The target is acylphosphatase, with this sequence: MRRIRLVIRGVVQGVGFRYSMQHIARGAGATGWVRNVTNGTVEAEVQGDAAAVETVLDWAAKGPRGGVVDGVSMTEMPTTPDESGFEIRRDA

The starting binder is a nanobody, numbered sequentially along its chain: EVQLQASGGGLVQAGGSLRLSCAASGRTISLYDVAWFRQAPGKEREFVTAIRPITGRTSYTDSVKGRFTISRDNAKNTVYLEMNSLKPEDTAVYYCATAENVVRPGGYEPSDFDYWGQGTQVTVSS

Predicted structure:
């Protein structure tokens, strides 16, 4: 069980990024959240087993068809016990 | 500051083995793509193998599959390349590299990597 904070840069807002990530994360069994940031990035925290996190990470490096991902950076975070769901959060 | 130190090269006869090490400082390498590249004299730097962040899933160029193994020791912040059944064609300077950003699967070009170790020479005699 691991938790990773992601910062995603590029043409990543207004292209369905958050909704696509939610779909991928839920299908992989990952929990956490994703949101737009006013500086133009998307950020997320993704928690799950290594395979679930890898699935979301590999998708995020590619992004949705309407977008362009210029970079994804990550930081390991403490896990959150008993977290369920993967939610889109209010913009930051 | 991110620094990578590659070591373990040498002269070995065909069929022999070597283990290369890539010791990292300035970042936790389990959170980054790490790759080995090699450059033979007069050739461009080419991808050999990589290990993914988090899972440690590995990729290999076709010519080394079954002979080379990449691994990672998180406690030592070090990536290894075990090379077995070495051939004269494996003669090259070997470089380890890591990326600032997550590398797309299947996209292991030198331009995808931001930090490079000094090379270590591997020479395989026939």
């Amino acid at each position: 069980m691991r938790r990773i904070r992601l910062v995603i840069r590029g043409v990543v807002q207004g292209v369905g990024f958050r909704y696509s990530m939610q779909h991928i994360a839920r299908g992989a069994g990952a929990t956490g959240w994703v949101r737009n940031v006013t500086n133009g990035t998307v950020e997320a925290e993704v928690q799950g087993d290594a395979a679930a996190v890898e699935t979301v990470l590999d998708w995020a490096a590619k992004g949705p068809r309407g977008g362009v991902v210029d970079g994804v950076s990550m930081t390991e975070m403490p896990t959150t016990p008993d977290e369920s769901g993967f939610e889109i959060r209010r913009d930051a | 500051e991110v620094q990578l130190q590659a070591s373990g090269g040498g002269l070995v006869q065909a069929g022999g083995s070597l283990r290369l090490s890539c010791a990292a400082s300035g970042r936790t390498i389990s959170l980054y793509d790490v790759a080995w590249f090699r450059q033979a004299p007069g050739k461009e730097r080419e991808f050999v193998t990589a290990i993914r962040p988090i899972t440690g899933r590995t990729s290999y160029t076709d010519s080394v599959k079954g002979r080379f193994t990449i691994s990672r020791d998180n406690a030592k912040n070090t990536v290894y390349l075990e090379m077995n059944s070495l051939k004269p064609e494996d003669t090259a300077v070997y470089y380890c590299a890591t990326a600032e950003n997550v590398v797309r699967p299947g996209g292991y070009e030198p331009s995808d990597f931001d930090y490079w170790g000094q090379g270590t020479q591997v020479t395989v005699s026939s």

Every structure and every effect on binding described here is computed, not measured.

## Mutant 1: positions 52 and 55

With arginine 52 changed to methionine and threonine 55 to serine, predicted binding suffers badly. In the starting design, our first baseline, CDR2 meets a target helix: Arg52 forms a salt bridge with the target's Asp58, and Thr55 rests against its Ala50 and Glu54. The mutant cannot be placed reliably. Losing the charge pair or the threonine methyl could be responsible.

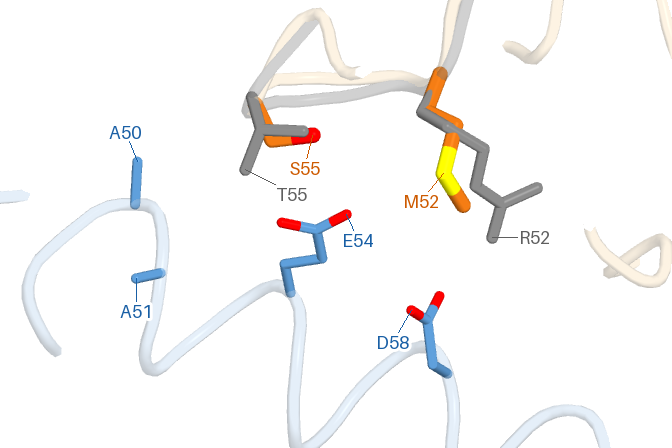
Arginine 52 to methionine and threonine 55 to serine, overlaid on the earlier pose near Ala50, Glu54 and Asp58, with old side chains gray, new ones orange and target residues blue. Throughout, dashed lines are the polar contacts of just the one model drawn; the text counts only contacts that most of the models share.

## Mutant 2: positions 31 and 104

According to the model, leucine 31 to proline with arginine 104 to leucine greatly decreases binding. Leu31 in CDR1 normally touches the target's Glu76, while Arg104 in CDR3 lies against the target's Ala61 and hydrogen-bonds to its backbone. No dependable pose emerges. Proline may distort CDR1, and leucine's side chain cannot donate that bond.

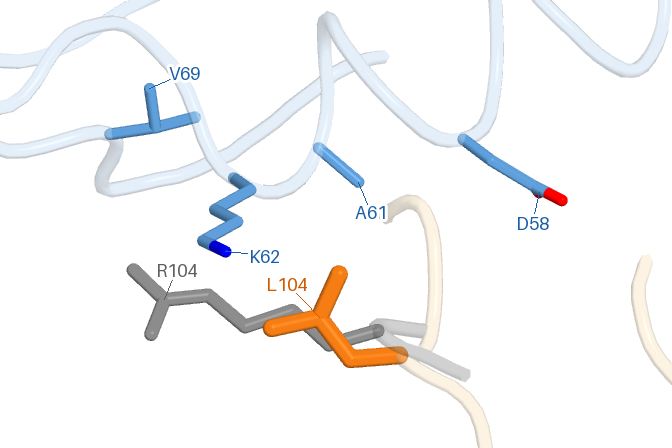
Arginine 104 to leucine, overlaid on the earlier pose beside the target's Asp58, Ala61, Lys62 and Val69.

## Mutant 3: position 102

Valine 102 to methionine is predicted to bind more loosely than the baseline. Val102 in CDR3 sits against the target's helical Leu57 and strand residue Val72, making a backbone-to-backbone hydrogen bond with the latter. Methionine keeps all this and reaches the target's Met74, but the binder's Arg104 stops packing against Ala61. Perhaps the extra contact does not repay the cost of ordering a flexible chain.

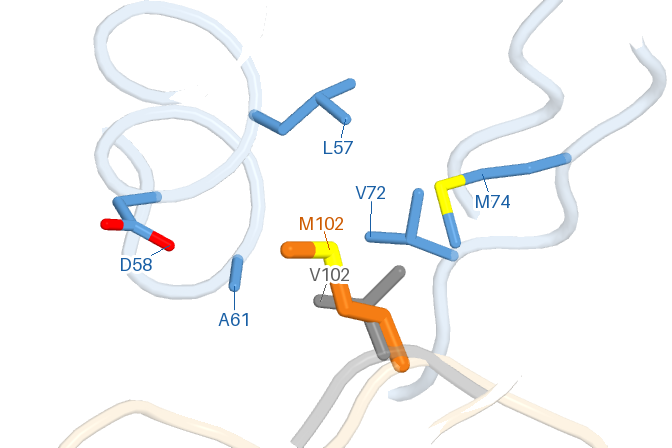
Valine 102 to methionine, with the target's Leu57, Ala61, Val72 and Met74.

## Mutant 4: positions 54 and 101

In the mutant combining isoleucine 54 to alanine and asparagine 101 to threonine, the predicted interaction is much weaker. Ile54 had covered the target's Arg2, Ile4 and Met74, and Asn101 had hydrogen-bonded to its Arg9 while lying along Gly71 and Val72. The pose is now uncertain. Both replacements are shorter, so either could leave its partners out of reach.

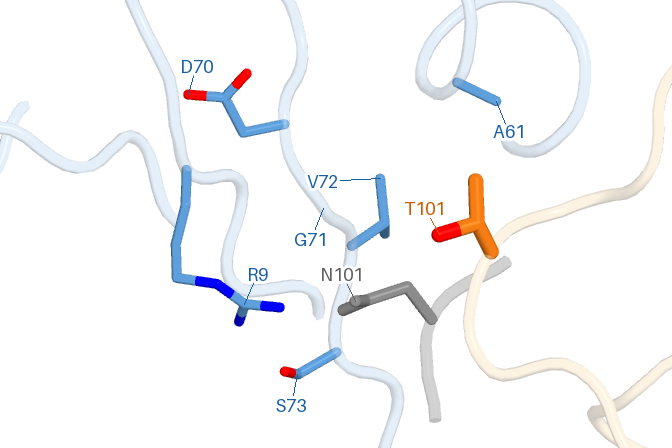
Asparagine 101 to threonine, near the target's Arg9, Gly71 and Val72.

## Mutant 5: position 102

As for valine 102 to isoleucine, predicted binding is essentially unaffected, and the baseline stays. Isoleucine retains the contacts with the target's Leu57 and Val72, backbone bond included, and adds Met74. The binder's Pro105 also picks up the target's Lys62. A slightly larger branched side chain seems to fit, but reaching Met74 is evidently not enough.

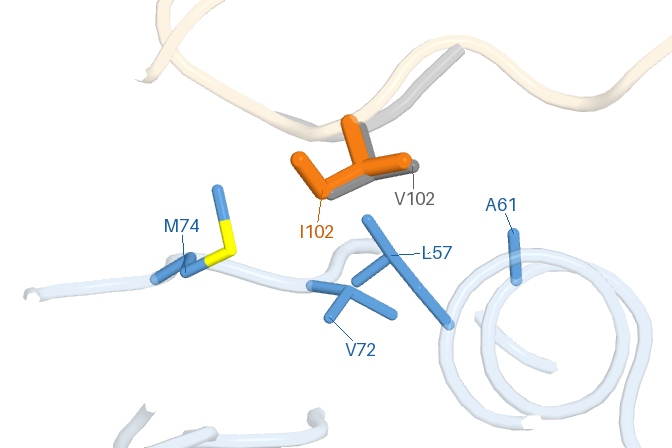
Valine 102 to isoleucine, among the target's Leu57, Ala61, Val72 and Met74.

## Mutant 6: positions 31 and 101

The model has leucine 31 to alanine with asparagine 101 to leucine sharply decreasing binding. It finds no convincing arrangement of the complex. Alanine probably falls short of the target's Glu76, and leucine, though close to asparagine in size, lacks the amide oxygen to accept a hydrogen bond from the target's Arg9.

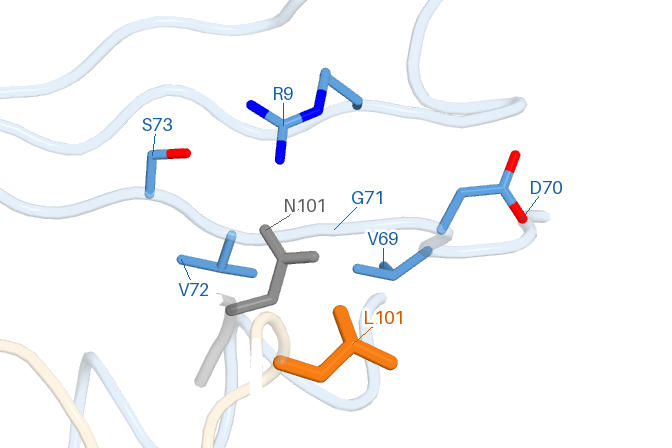
Asparagine 101 to leucine, beside the target's Arg9 and Val69 through Ser73.

## Mutant 7: positions 58 and 105

Threonine 58 to alanine with proline 105 to alanine is expected to be tighter than the baseline, and both substitutions carry forward. The contacts do not explain why. The binder's position 58 has no persistent partner before or after, Ala105 gives up proline's contact with the target's Asp58, and the binder's Arg57 no longer packs against the target's Glu54. The loops may settle more comfortably, though I cannot credit either alanine alone.

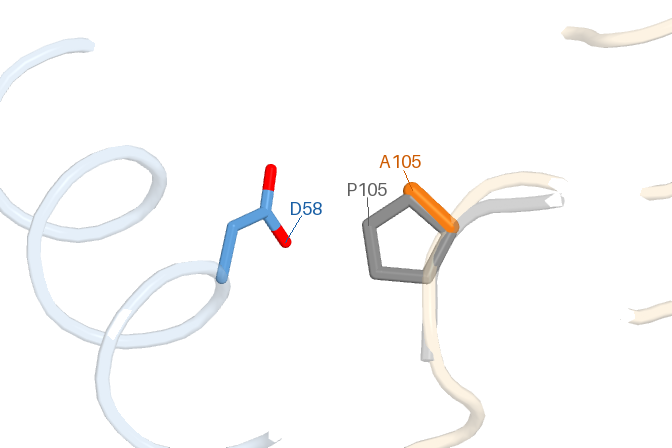
Proline 105 to alanine, next to the target's Asp58.

## Mutant 8: position 102

In the valine 102 to proline mutant, the modelled interaction weakens. Proline touches the target's Leu57, Ala61 and Met74 but loses Val72. It has no backbone NH to donate, and the missing backbone bond is a plausible cause of the decline.

Other contacts shift too. The binder's Leu31 moves from the target's Glu76 to Met74 and Thr75, its Tyr32 hydrogen-bonds to the Met74 backbone, and its Pro53 and Ile54 both leave Met74.

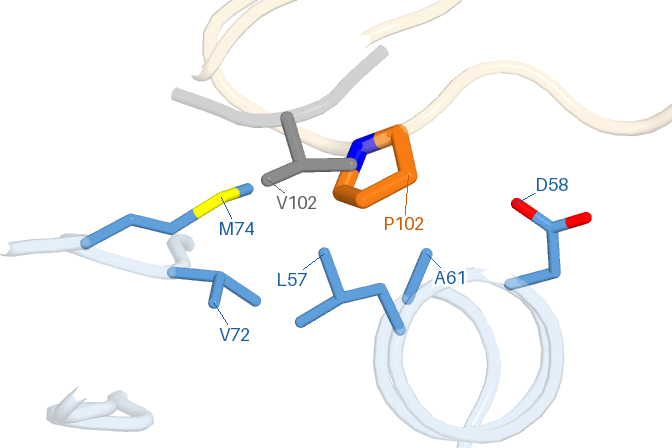
Valine 102 to proline, with the target's Leu57, Ala61, Val72 and Met74.

## Mutant 9: positions 31 and 53

With leucine 31 to alanine and proline 53 to phenylalanine, predicted binding suffers. Ala31 loses the target's Glu76 and finds no replacement. Phe53 keeps proline's contact with the target's Met74, adds Ile4 and Leu57, and hydrogen-bonds through its backbone to Arg2. The binder's Ile54 trades Met74 for Glu54, with which Arg52 now forms a salt bridge. The ring may crowd its neighbor aside, or shortening position 31 may be the real cost.

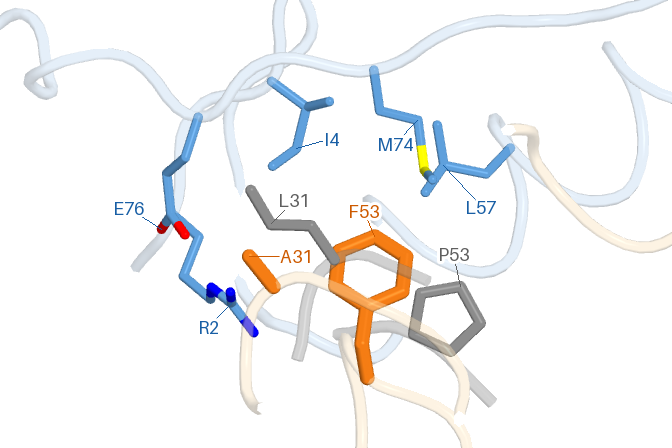
Leucine 31 to alanine and proline 53 to phenylalanine, with the target's Arg2, Ile4, Leu57, Met74 and Glu76.

## Mutant 10: position 102

By the structural model, valine 102 to arginine decreases binding drastically. Arginine keeps the backbone bond to the target's Val72 and the contact with Leu57, and even makes a salt bridge with Asp58. However, it no longer packs against Val72, and the binder's Ile54 loses Met74. I suspect a charge is costly in this largely hydrophobic spot, even with a partner nearby.

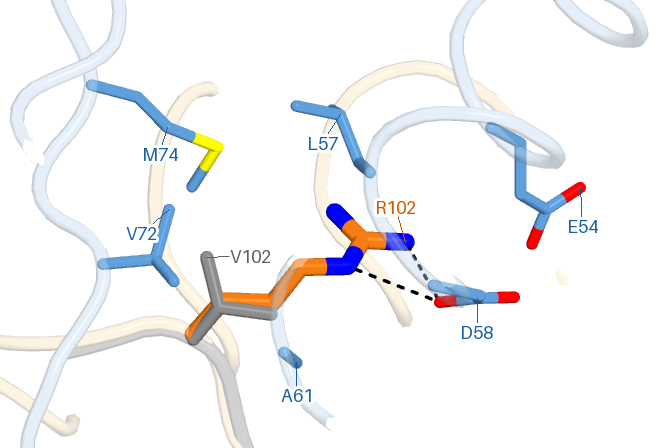
Valine 102 to arginine, near the target's Leu57, Asp58, Val72 and Met74.

## Mutant 11: positions 54 and 102

Isoleucine 54 to phenylalanine with valine 102 to proline is predicted to be looser than the baseline. By now Ile54 touches the target's Ile4, Ala50, Val53 and Met74. Phenylalanine drops Met74 and adds Arg2, Glu54 and Leu57. Pro102 touches Leu57 and Ala61 but again forfeits Val72, and the binder's Asn101 swaps its Arg9 bond for one to the Val72 backbone.

The binder's Tyr32 replaces Pro53 against Met74, and its Ser30 bonds to Arg2. Since proline alone is already unfavorable, this says little about phenylalanine.

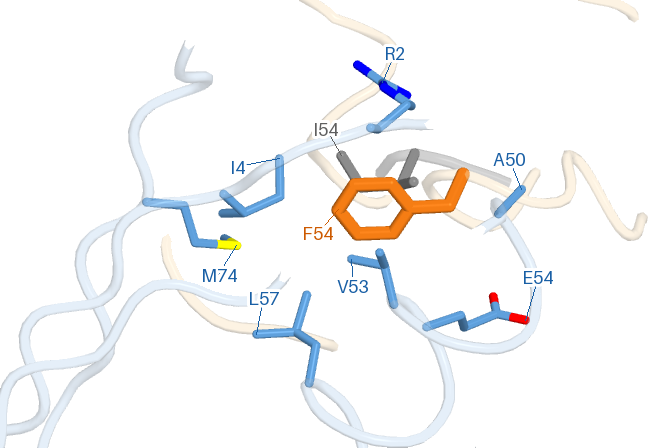
Isoleucine 54 to phenylalanine, among the target's Arg2, Ile4, Ala50, Val53, Glu54, Leu57 and Met74.

## Mutant 12: positions 54 and 55

In the mutant carrying isoleucine 54 to arginine and threonine 55 to lysine, the computed interaction is severely weakened. No trustworthy pose is found. Arginine would bring charge to isoleucine's hydrophobic patch, close to the target's own Arg2. Lysine would replace a compact threonine that, in this baseline, both touches the target's Ala50 and Glu54 and hydrogen-bonds to the glutamate. Either could be disruptive.

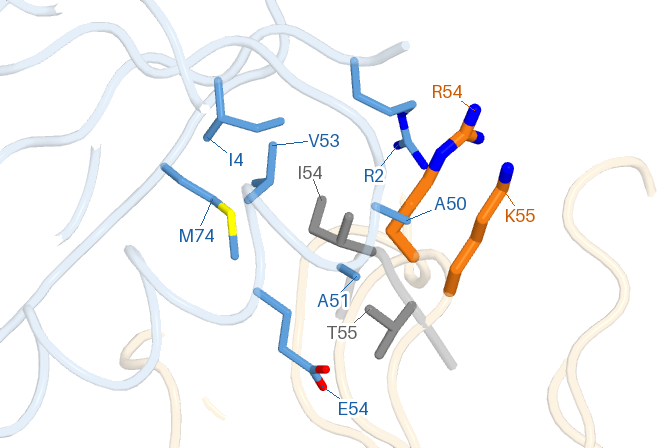
Isoleucine 54 to arginine and threonine 55 to lysine, overlaid on the earlier pose near the target's Arg2, Ile4, Ala50, Glu54 and Met74.

## Mutant 13: positions 55 and 101

For threonine 55 to aspartate with asparagine 101 to serine, predicted binding falls steeply. The binder's placement is again unresolved. Aspartate would put a negative charge beside the target's Glu54, and serine may be too short to reach its Arg9. Every replacement of Asn101 so far has fared badly, but always alongside another substitution.

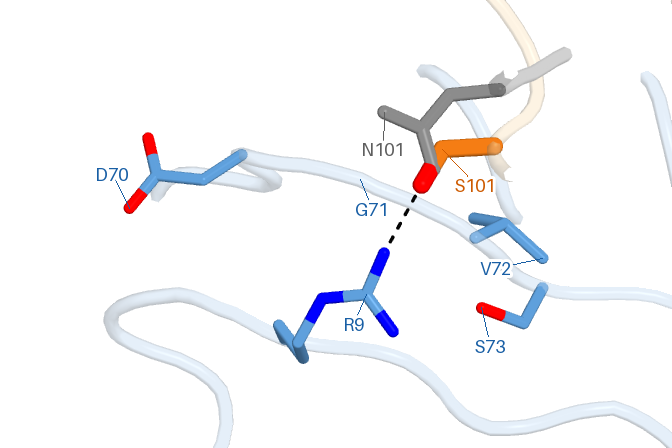
Asparagine 101 to serine, beside the target's Arg9, Gly71 and Val72.

## Mutant 14: position 55

The model suggests that threonine 55 to arginine decreases binding. Arginine keeps the target's Ala50 and Glu54, adds Ala51, and replaces the hydrogen bond to Glu54 with a salt bridge. The binder's Arg57 resumes packing on Glu54, while Arg104 stops packing on Ala61. Complementary charge does not pay here, possibly because Arg52 and Arg57 already make this loop quite positive.

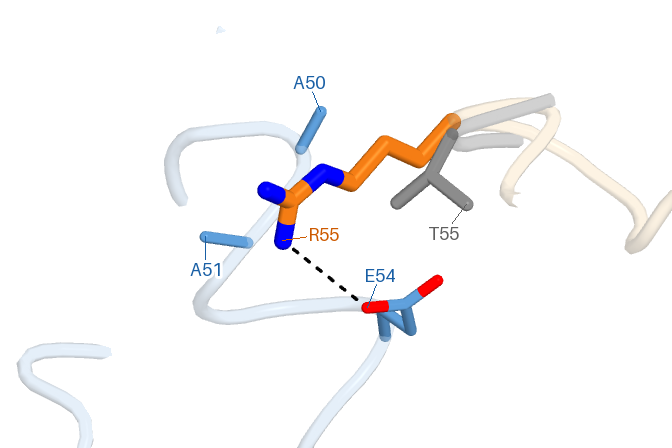
Threonine 55 to arginine, against the target's Ala50, Ala51 and Glu54.

## Mutant 15: positions 31 and 109

Leucine 31 to methionine with glutamate 109 to arginine is predicted to bind more tightly, and the pair joins the baseline. Where leucine touched only the target's Glu76, methionine lies along Met74, Thr75 and Glu76, as its longer, unbranched chain allows. Position 109 in CDR3 has no lasting target contact either way. Methionine offers the visible explanation, but the charge reversal could contribute indirectly.

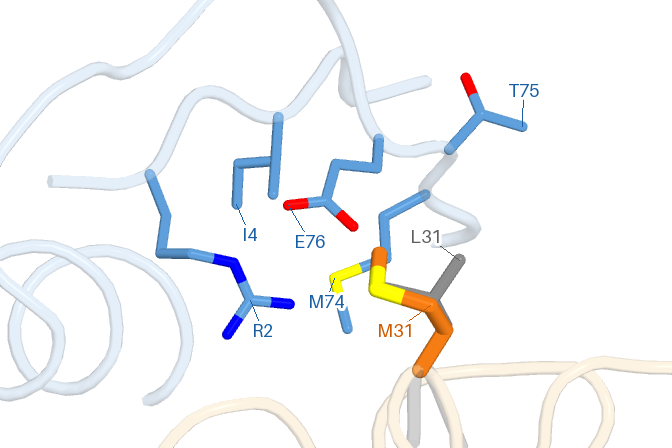
Leucine 31 to methionine, alongside the target's Met74, Thr75 and Glu76.

## Mutant 16: positions 55 and 104

In the threonine 55 to asparagine, arginine 104 to proline mutant, the predicted interaction is far weaker. The contacts hardly account for it. Asn55 reproduces threonine's packing on the target's Ala50 and Glu54 and the hydrogen bond to Glu54. Arg104 by now only grazes the target's Ala61, Lys62 and Val69, and proline still brushes the first two. Proline might strain CDR3, but that is conjecture.

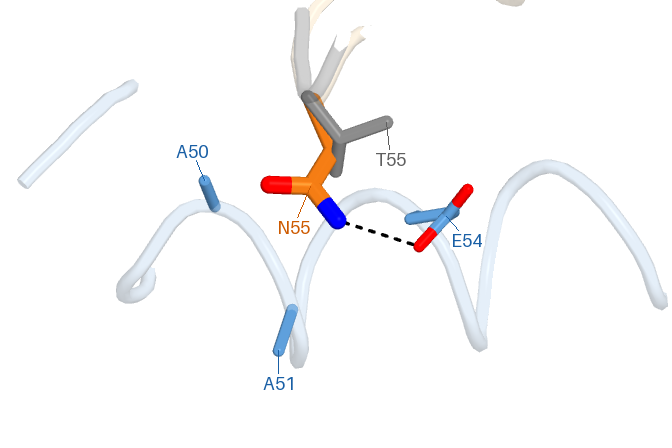
Threonine 55 to asparagine, by the target's Ala50, Ala51 and Glu54.

## Mutant 17: position 102

With valine 102 to tyrosine, predicted binding improves, and the substitution is kept. In this baseline valine contacts only the target's Val72. Tyrosine preserves that packing and the backbone bond, extends across Leu57, Asp58 and Met74, and hydrogen-bonds to Asp58. The binder's Met31 and Ile54 both gain the target's Ile4, although Ile54 loses Met74. My reading is that a rigid, neutral ring fills the space between helix and strand while offering the aspartate a polar tip, a combination none of the other replacements provides.

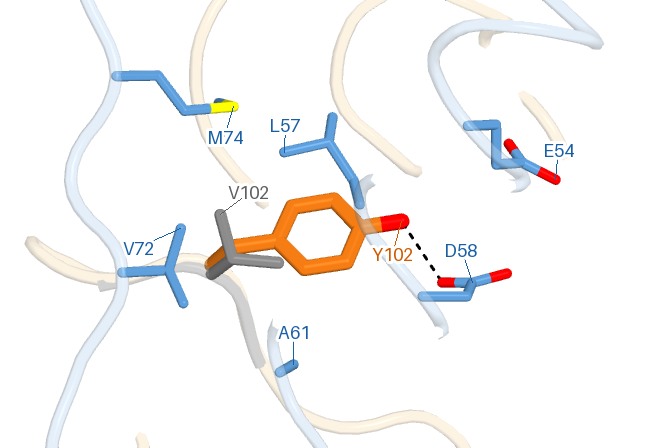
Valine 102 to tyrosine, among the target's Leu57, Asp58, Val72 and Met74.

## What this target wants

The best design carries Met31, Ala58, Tyr102, Ala105 and Arg109. It has a confidently modelled interface and is predicted to bind far better than the start.

Its sequence is: EVQLQASGGGLVQAGGSLRLSCAASGRTISMYDVAWFRQAPGKEREFVTAIRPITGRASYTDSVKGRFTISRDNAKNTVYLEMNSLKPEDTAVYYCATAENYVRAGGYRPSDFDYWGQGTQVTVSS

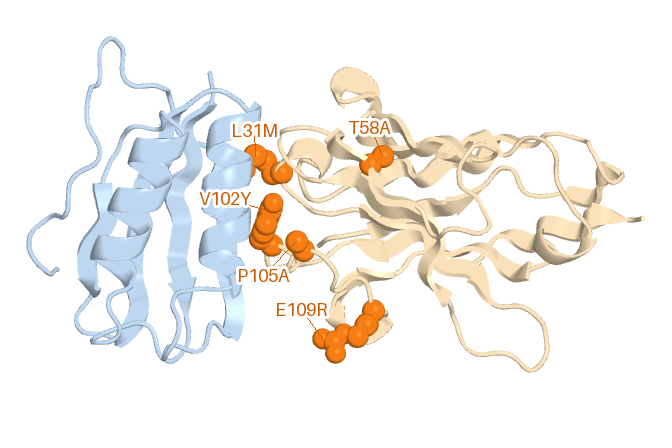
The final complex, with the target pale blue, the binder pale orange and the side chains that differ from the start as orange spheres.

The predictions favor hydrophobic coverage of the target's Ile4, Leu57, Val72 and Met74, bordered by polar contacts. The clearest preference is at binder position 102, for a tyrosine that keeps the backbone bond to Val72 and reaches Asp58. Valine and isoleucine are tolerated there, while methionine, proline and especially arginine are disfavored.

Elsewhere the evidence comes mostly from paired substitutions. It favors a long hydrophobic side chain at binder position 31 along the target's Met74 to Glu76, with Pro53 on Met74 and Ile54 on Arg2, Ile4 and Ala50. It also favors keeping a compact, neutral Thr55 against the target's Glu54, the salt bridges from Arg52 to Asp58 and from Arg57 to Glu54, the Asn101 amide at Arg9, and Arg104 beside Lys62.

The modelled outcomes argue against new charges at binder positions 54, 55 and 102, against shortening 31, 54 or 101, and against introducing proline at 31, 102 or 104. Added contacts alone are a poor guide, since several mutants gain them, even salt bridges, and are still predicted to bind less well.